Interviewer: How does a binder cover a sheet where greasy side chains lie among lysines and arginines? That is the problem posed by the S4 RNA-binding domain of tyrosine--tRNA ligase from Protochlamydia amoebophila.

The target is: KKLIDLLVETKLQTSKSEARRLLRNGGVYINNKKIEDENHIISVECLISSRLILLAAGKKNKMIIRL

The starting minibinder, 94 residues long, is: SNYNILKNMNDKEKLKLFKKALKTLKKILKELENGKILEDIDKRIYKAVEIYIEYELGEPAYDDGEEKRIVGPIKPKSVKEDIKDFKKVIKELQ

Designer: All structures and binding effects here are predicted, not measured. The binder meets the target through helix 3, helix 4 and the long loop between them.

Interviewer: The first step is D64E with V71R, in that loop. D64 has no steady partner; V71 touches target M63 and pairs its backbone with target I64 and R66. Would the variant bind any differently?

Designer: Essentially no differently, by prediction, so the start remains the running best. E64 gains a backbone hydrogen bond to target K60, and R71 adds target T10. The backbone pairing survives, which may explain the tolerance.

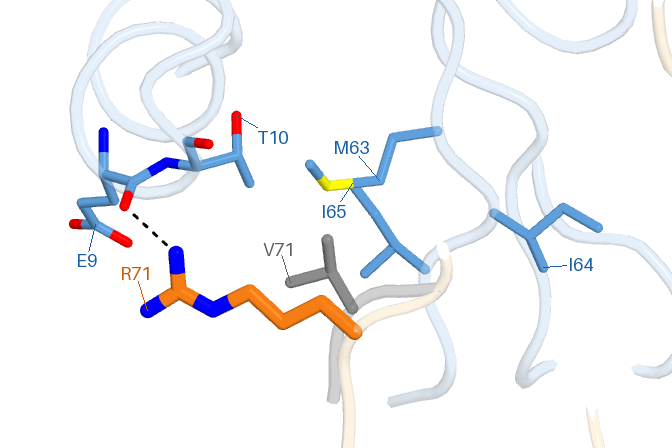
V71R near target T10, M63 and I64, with the old side chain gray, the new orange and target residues blue. Only one of the repeated predictions is pictured each time, with dashes for its possible hydrogen bonds; the text counts only contacts that most of the models share.

Interviewer: Next come E59Q, R69V and D82I. In the loop, E59 grazes target N32, while R69 meets target M63 and I64. On helix 4, D82 forms salt bridges with target R51 and R66. Can this variant out-bind the running best?

Designer: No, it is predicted to fall far short, with no reliable placement. Losing the acid between target arginines is a plausible cause, though not isolated.

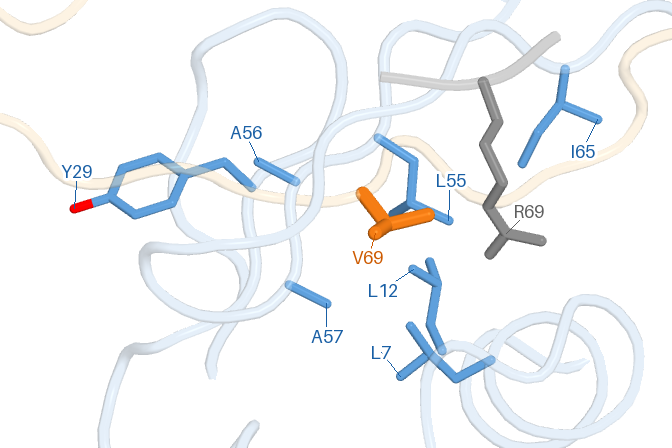
R69V overlaid on the earlier pose, with target Y29, L55 and I65.

Interviewer: Binder I53, on helix 3, nestles among target I48, L52, L54 and I64. E56 touches target I48, and E81 target R51. Tighter or looser after I53N, E56K and E81V?

Designer: Far looser, the prediction says, and the complex is uncertain. I suspect polar asparagine suits that greasy patch poorly.

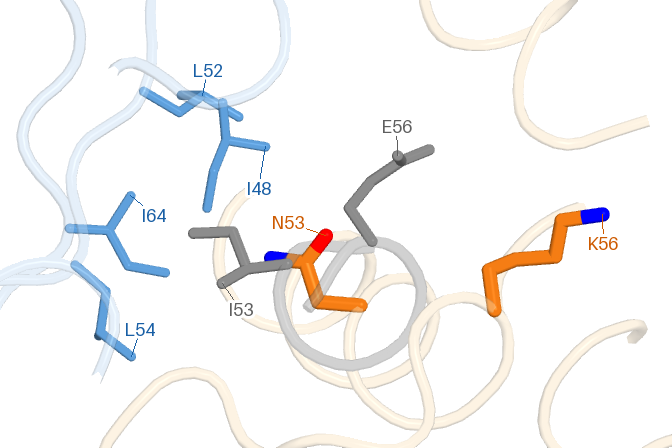
I53N and E56K overlaid on the earlier pose, beside target I48, L52, L54 and I64.

Interviewer: Now E50M, Y52H and S78T. On helix 3, E50 pairs with the charge of target K62, and Y52 rests against target S49 and L52. On helix 4, S78 skims target R51 and R66. Would binding change?

Designer: Yes, it is predicted to strengthen, and this becomes the running best. M50 lies against target L54 and I64, H52 hydrogen-bonds to target S49, and T78 to target R51 and R66. Extra nonpolar cover may outweigh the lost salt bridge, but the credit is shared.

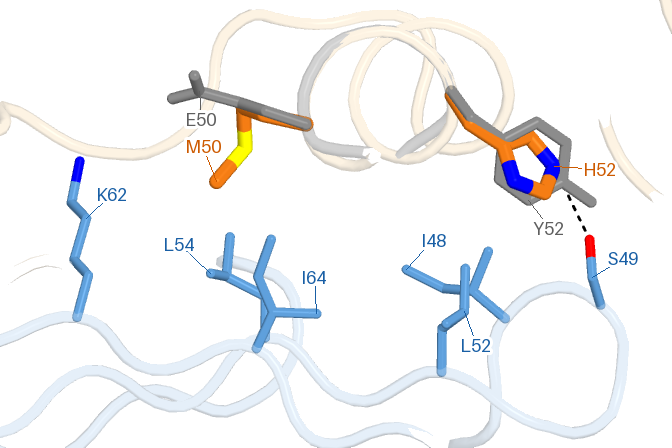
Y52H and E50M with target S49, L52, L54, K62 and I64.

Interviewer: Binder I53 now touches target I48, L54 and I64. In the loop, E67 touches target K60, and I70 runs along target K62 to I64. Can I53F, E67W and I70F beat the running best?

Designer: No, computed binding is far weaker, without a trustworthy arrangement. The aromatic rings may be too bulky here.

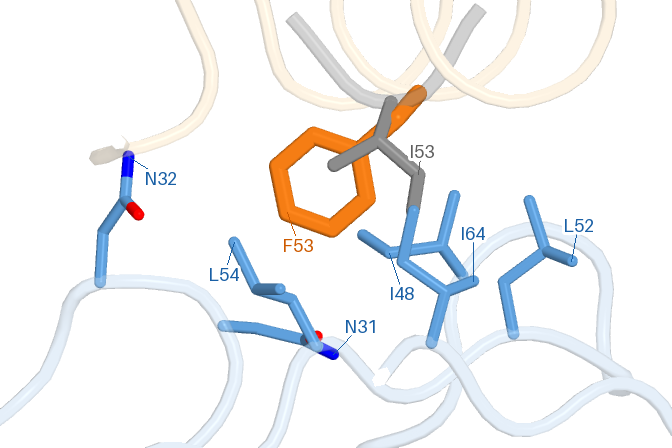
I53F amid target I48, L52, L54 and I64.

Interviewer: Take M50L and V79W. M50 covers target L54 and I64; V79, on helix 4, only brushes target R66. Tighter or looser?

Designer: Much looser in the model, which finds no convincing fit. Branched leucine might fit worse than flexible methionine, or tryptophan might disturb helix 4.

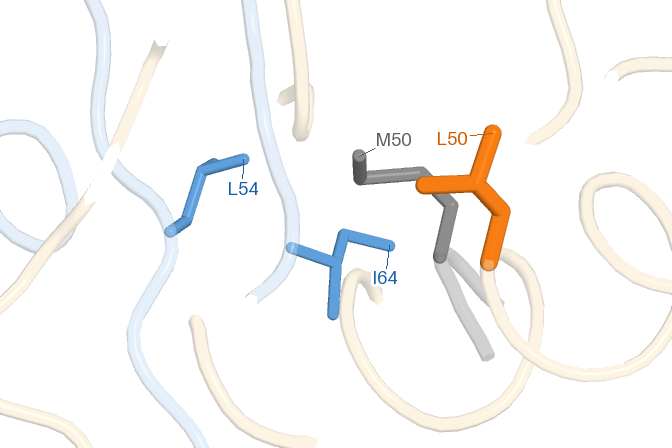
M50L overlaid on the earlier pose, beside target L54 and I64.

Interviewer: With M50 on that same patch and V71 against target I64 and R66, would M50E and V71S alter binding?

Designer: Yes, it is expected to weaken greatly. E50 hardly reaches target I64, though S71 pairs its backbone with target I64 and R66. Both substitutions remove nonpolar surface, a likely cost.

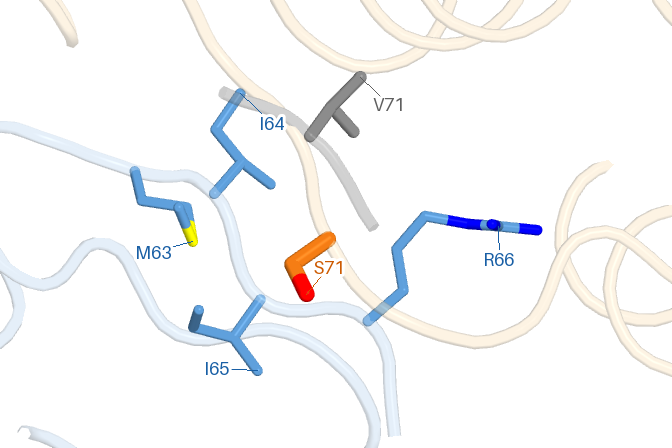
V71S alongside target M63, I64, I65 and R66.

Interviewer: Next are H52M, T78I and D82P. H52 hydrogen-bonds to target S49, while T78 and D82 hold target R51 and R66. Can this variant bind better?

Designer: No, it falls far short in prediction and cannot be placed with confidence. Proline removes the charge and probably distorts helix 4, while the other substitutions remove hydrogen-bonding side chains.

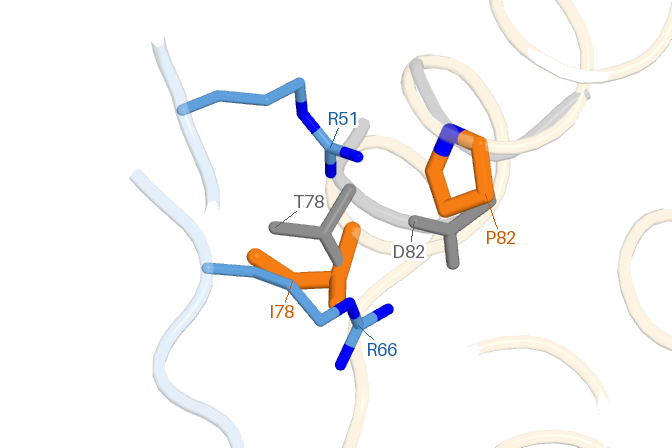
T78I and D82P overlaid on the earlier pose, facing target R51 and R66.

Interviewer: Loop residue D63 grazes target K62, and T78 hydrogen-bonds to those target arginines. Tighter or looser after D63G and T78H?

Designer: Tighter, as modelled, and both carry forward. H78 leans on target R66, and binder D64 and G65 pair with the backbone of target K59. Glycine makes little contact itself but may let the loop bend closer; its share isn't isolated.

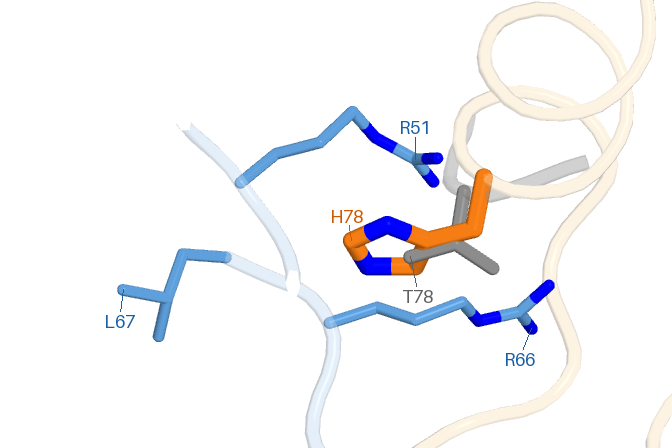
T78H near target R51, R66 and L67.

Interviewer: Now Y62I and D82E. Loop residue Y62 lies against target Y29 and K59, with backbone hydrogen bonds to target N32 and K62. D82 bridges target R51 and R66. Would the variant bind differently?

Designer: Yes, far more weakly, by prediction. I62 keeps target Y29 but loses K59, and E82 keeps target R51 but loses R66. Ring shape and acid length may both matter.

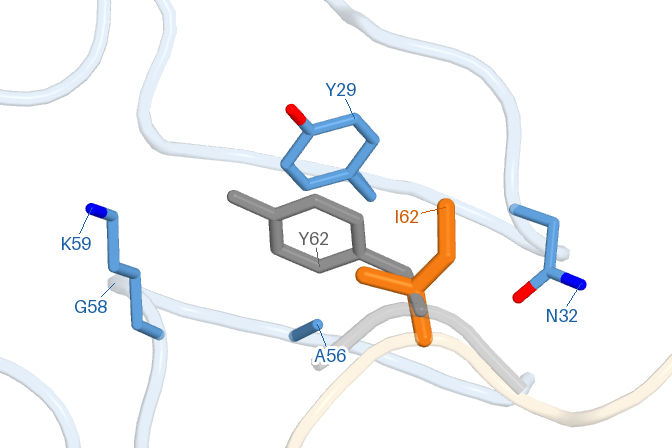
Y62I with target Y29, N32 and K59.

Interviewer: On helix 3, V49 touches target L52 and I64, and Y62 sits as before. Can V49L with Y62F out-bind the running best?

Designer: No, it is predicted to fall short. F62 keeps tyrosine's contacts, whereas L49 trades target L52 for R66. That makes the larger leucine my suspect, without clearing the lost hydroxyl.

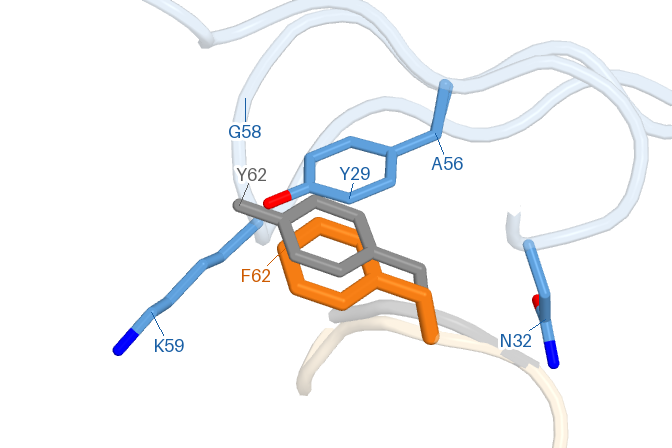
Y62F beside target Y29, N32 and K59.

Interviewer: Consider E67R, K68R and P73V, all in the loop. E67 pairs with target K60, K68 meets target K11, N61 and K62, and P73 has a backbone hydrogen bond to target R66. Tighter or looser?

Designer: Neither, really, in the prediction, so the running best stays. V73 loses its bond, but both arginines keep their backbone pairing, which probably depends little on the side chain.

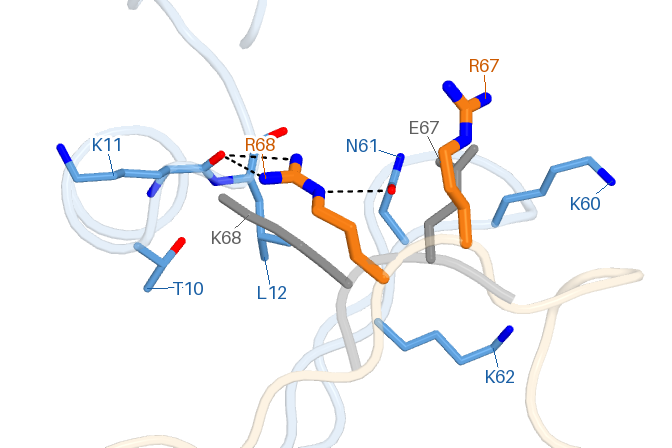
K68R and E67R near target K11, K60, N61 and K62.

Interviewer: Binder H52 hydrogen-bonds to target S49, and V71 touches target R66. Would H52Y and V71A make a difference?

Designer: Yes, predicted binding is stronger, giving a new running best. The restored Y52 spreads over target I48, S49 and L52. A71 tucks against target M63 and I65 and pairs with the backbone of target I64. Broader helix contact and a closer-fitting loop could each contribute.

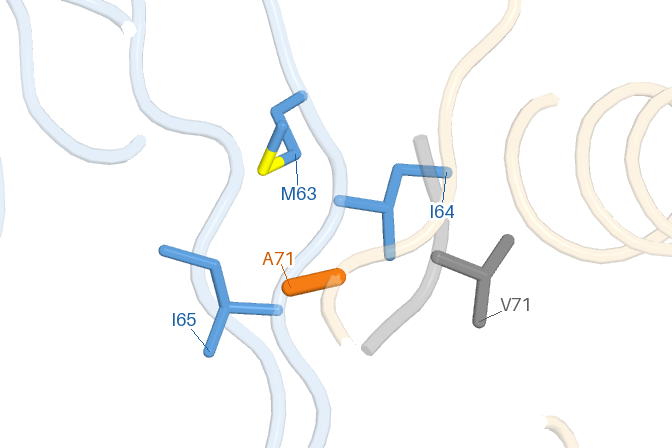
V71A by target M63, I64 and I65, with the old binder overlaid on the new pose.

Interviewer: Then I53M and G63W. Binder I53 sits among target I48, L54 and I64, and G63 skims target K59 and K62. Can this pair do better?

Designer: No, modelled binding falls far short. M53 adds target L52 and the target's own I53, and W63 meets target K62, but binder Y62 and D64 lose target K59. Tryptophan may cost the loop its shape.

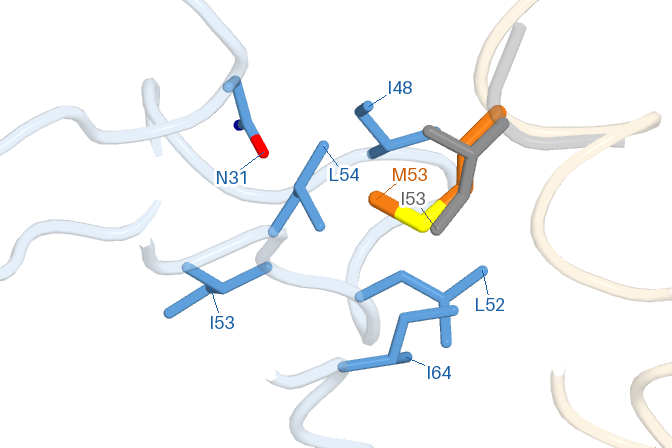
Binder I53M among target I48, L52, I53, L54 and I64.

Interviewer: On helix 3, L57 touches target N31, N32 and I48, while loop residue E67 now only grazes target K62. Tighter or looser with L57K and E67R?

Designer: Far looser, by prediction. K57 reaches target I48 and L54 but leaves the asparagines, and R67 makes only glancing contact. Added positive charge probably suits this basic surface poorly.

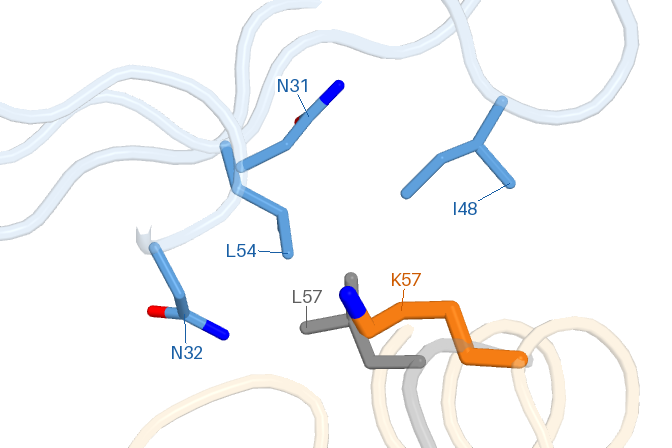
L57K with target N31, N32, I48 and L54.

Interviewer: What about Y46M, I53M and I74D? Y46, on helix 3, rests on target I64, binder I53 fills its usual patch, and loop residue I74 brushes target R66. Would binding shift?

Designer: Yes, it is computed to weaken. M46 scarcely reaches target I64, M53 leaves it while gaining target L52 and I53, and D74 has no steady partner. Uncovering target I64 may be the cost.

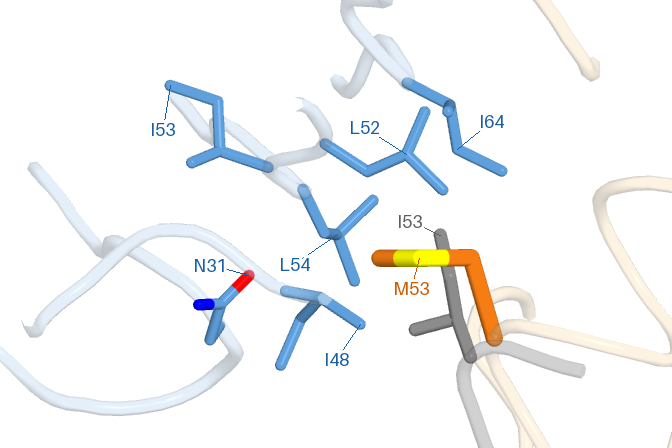
Binder I53M near target I48, L52, I53, L54 and I64.

Interviewer: Binder M50 covers target L54 and I64, Y62 lies against target Y29, A56 and K59, and E67 skims target K62. Can M50A, Y62P and E67K beat the running best?

Designer: No, predicted binding is far weaker. A50 hardly reaches target I64, and P62 loses target A56 and K59. K67 gains backbone bonds to target K60 and K62, apparently too little to replace the lost packing.

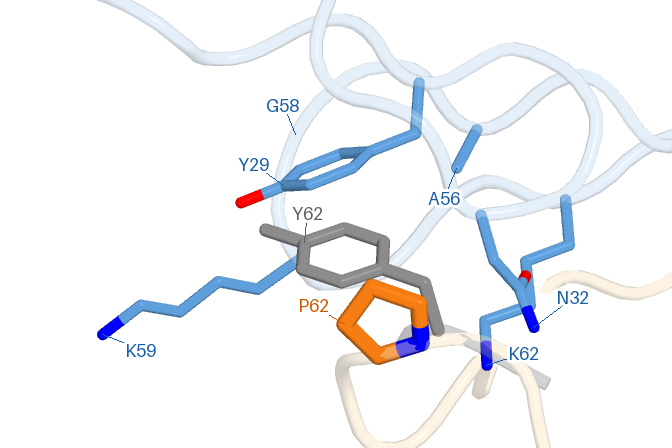
Y62P beside target Y29, N32, A56 and K59.

Interviewer: Now F18L, I45L and V49L. F18, on helix 2, has no steady target contact. On helix 3, I45 grazes target R66, and V49 touches target L52 and I64. Tighter or looser?

Designer: Much looser, as modelled. Contacts at L18 and L45 are unchanged, while L49 loses target L52 and only skims I64 and R66. Leucine again seems a poor fit there, though changes within the binder's core could contribute.

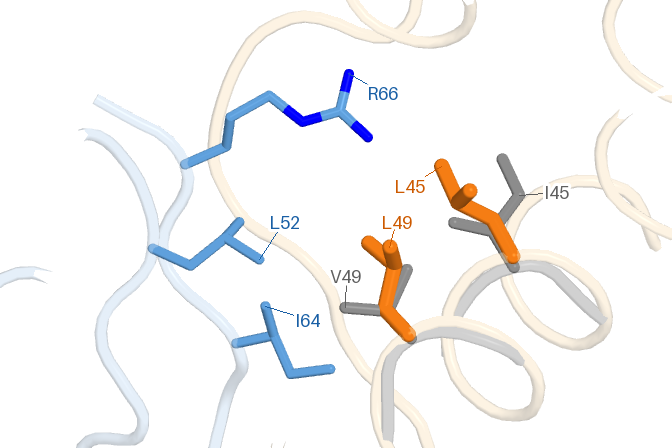
V49L and I45L near target L52, I64 and R66.

Interviewer: Take M50D, P60G and Y62V. M50 and Y62 sit as before, and loop residue P60 has a backbone hydrogen bond to target N32. Would this variant bind differently?

Designer: Yes, far more weakly in the prediction. D50 and V62 make only faint contact, and G60 none that lasts. An acid facing the greasy patch and a floppier loop without its ring are plausible reasons.

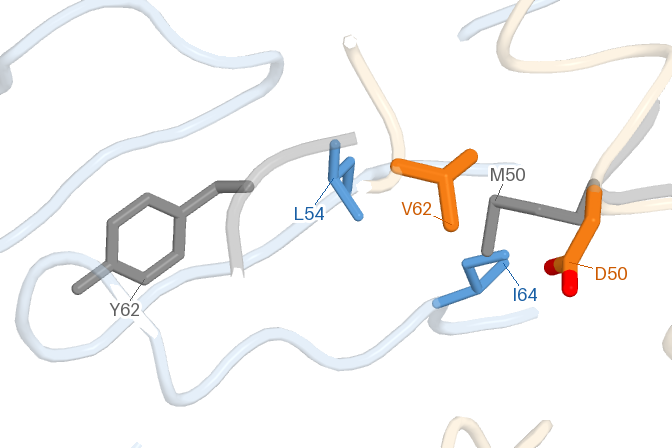
Y62V and M50D with target L54 and I64, the old binder overlaid on the new pose.

Interviewer: Which design is best overall?

Designer: The one carrying E50M, D63G, V71A and S78H, with tyrosine back at 52. It is predicted to bind far better than the start, through a confidently modelled interface.

Its sequence is: SNYNILKNMNDKEKLKLFKKALKTLKKILKELENGKILEDIDKRIYKAVMIYIEYELGEPAYGDGEEKRIAGPIKPKHVKEDIKDFKKVIKELQ

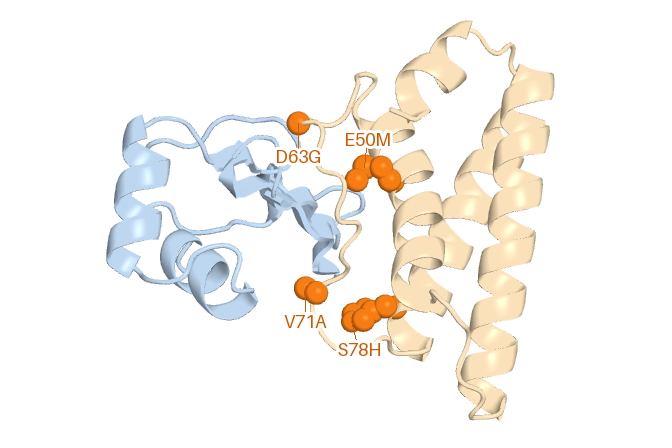
The final complex, with the target pale blue, the binder pale orange and side chains that differ from the start as orange spheres.

Interviewer: So what does this target want from a binder?

Designer: The predictions favor a closely fitted nonpolar face on helix 3. Binder Y46, V49, M50, Y52, I53 and L57 together cover target I48, L52, L54 and I64. Beside that patch, they favor acids on helix 4, with D82 between target R51 and R66, supported by E81, D85 and the H78 ring.

In the loop, they favor tyrosine at 62 against target Y29, small residues at 63 and 71, and backbone hydrogen bonds along target K59 to I64. Binder positions 64, 67 and 68 seem more forgiving.

The substitutions come in groups, so individual warnings are inferences. Still, the predictions argue against acids at 50, leucine at 49, replacing isoleucine at 53, lysine at 57, losing the ring at 62, bulk at 63 and giving up aspartate at 82.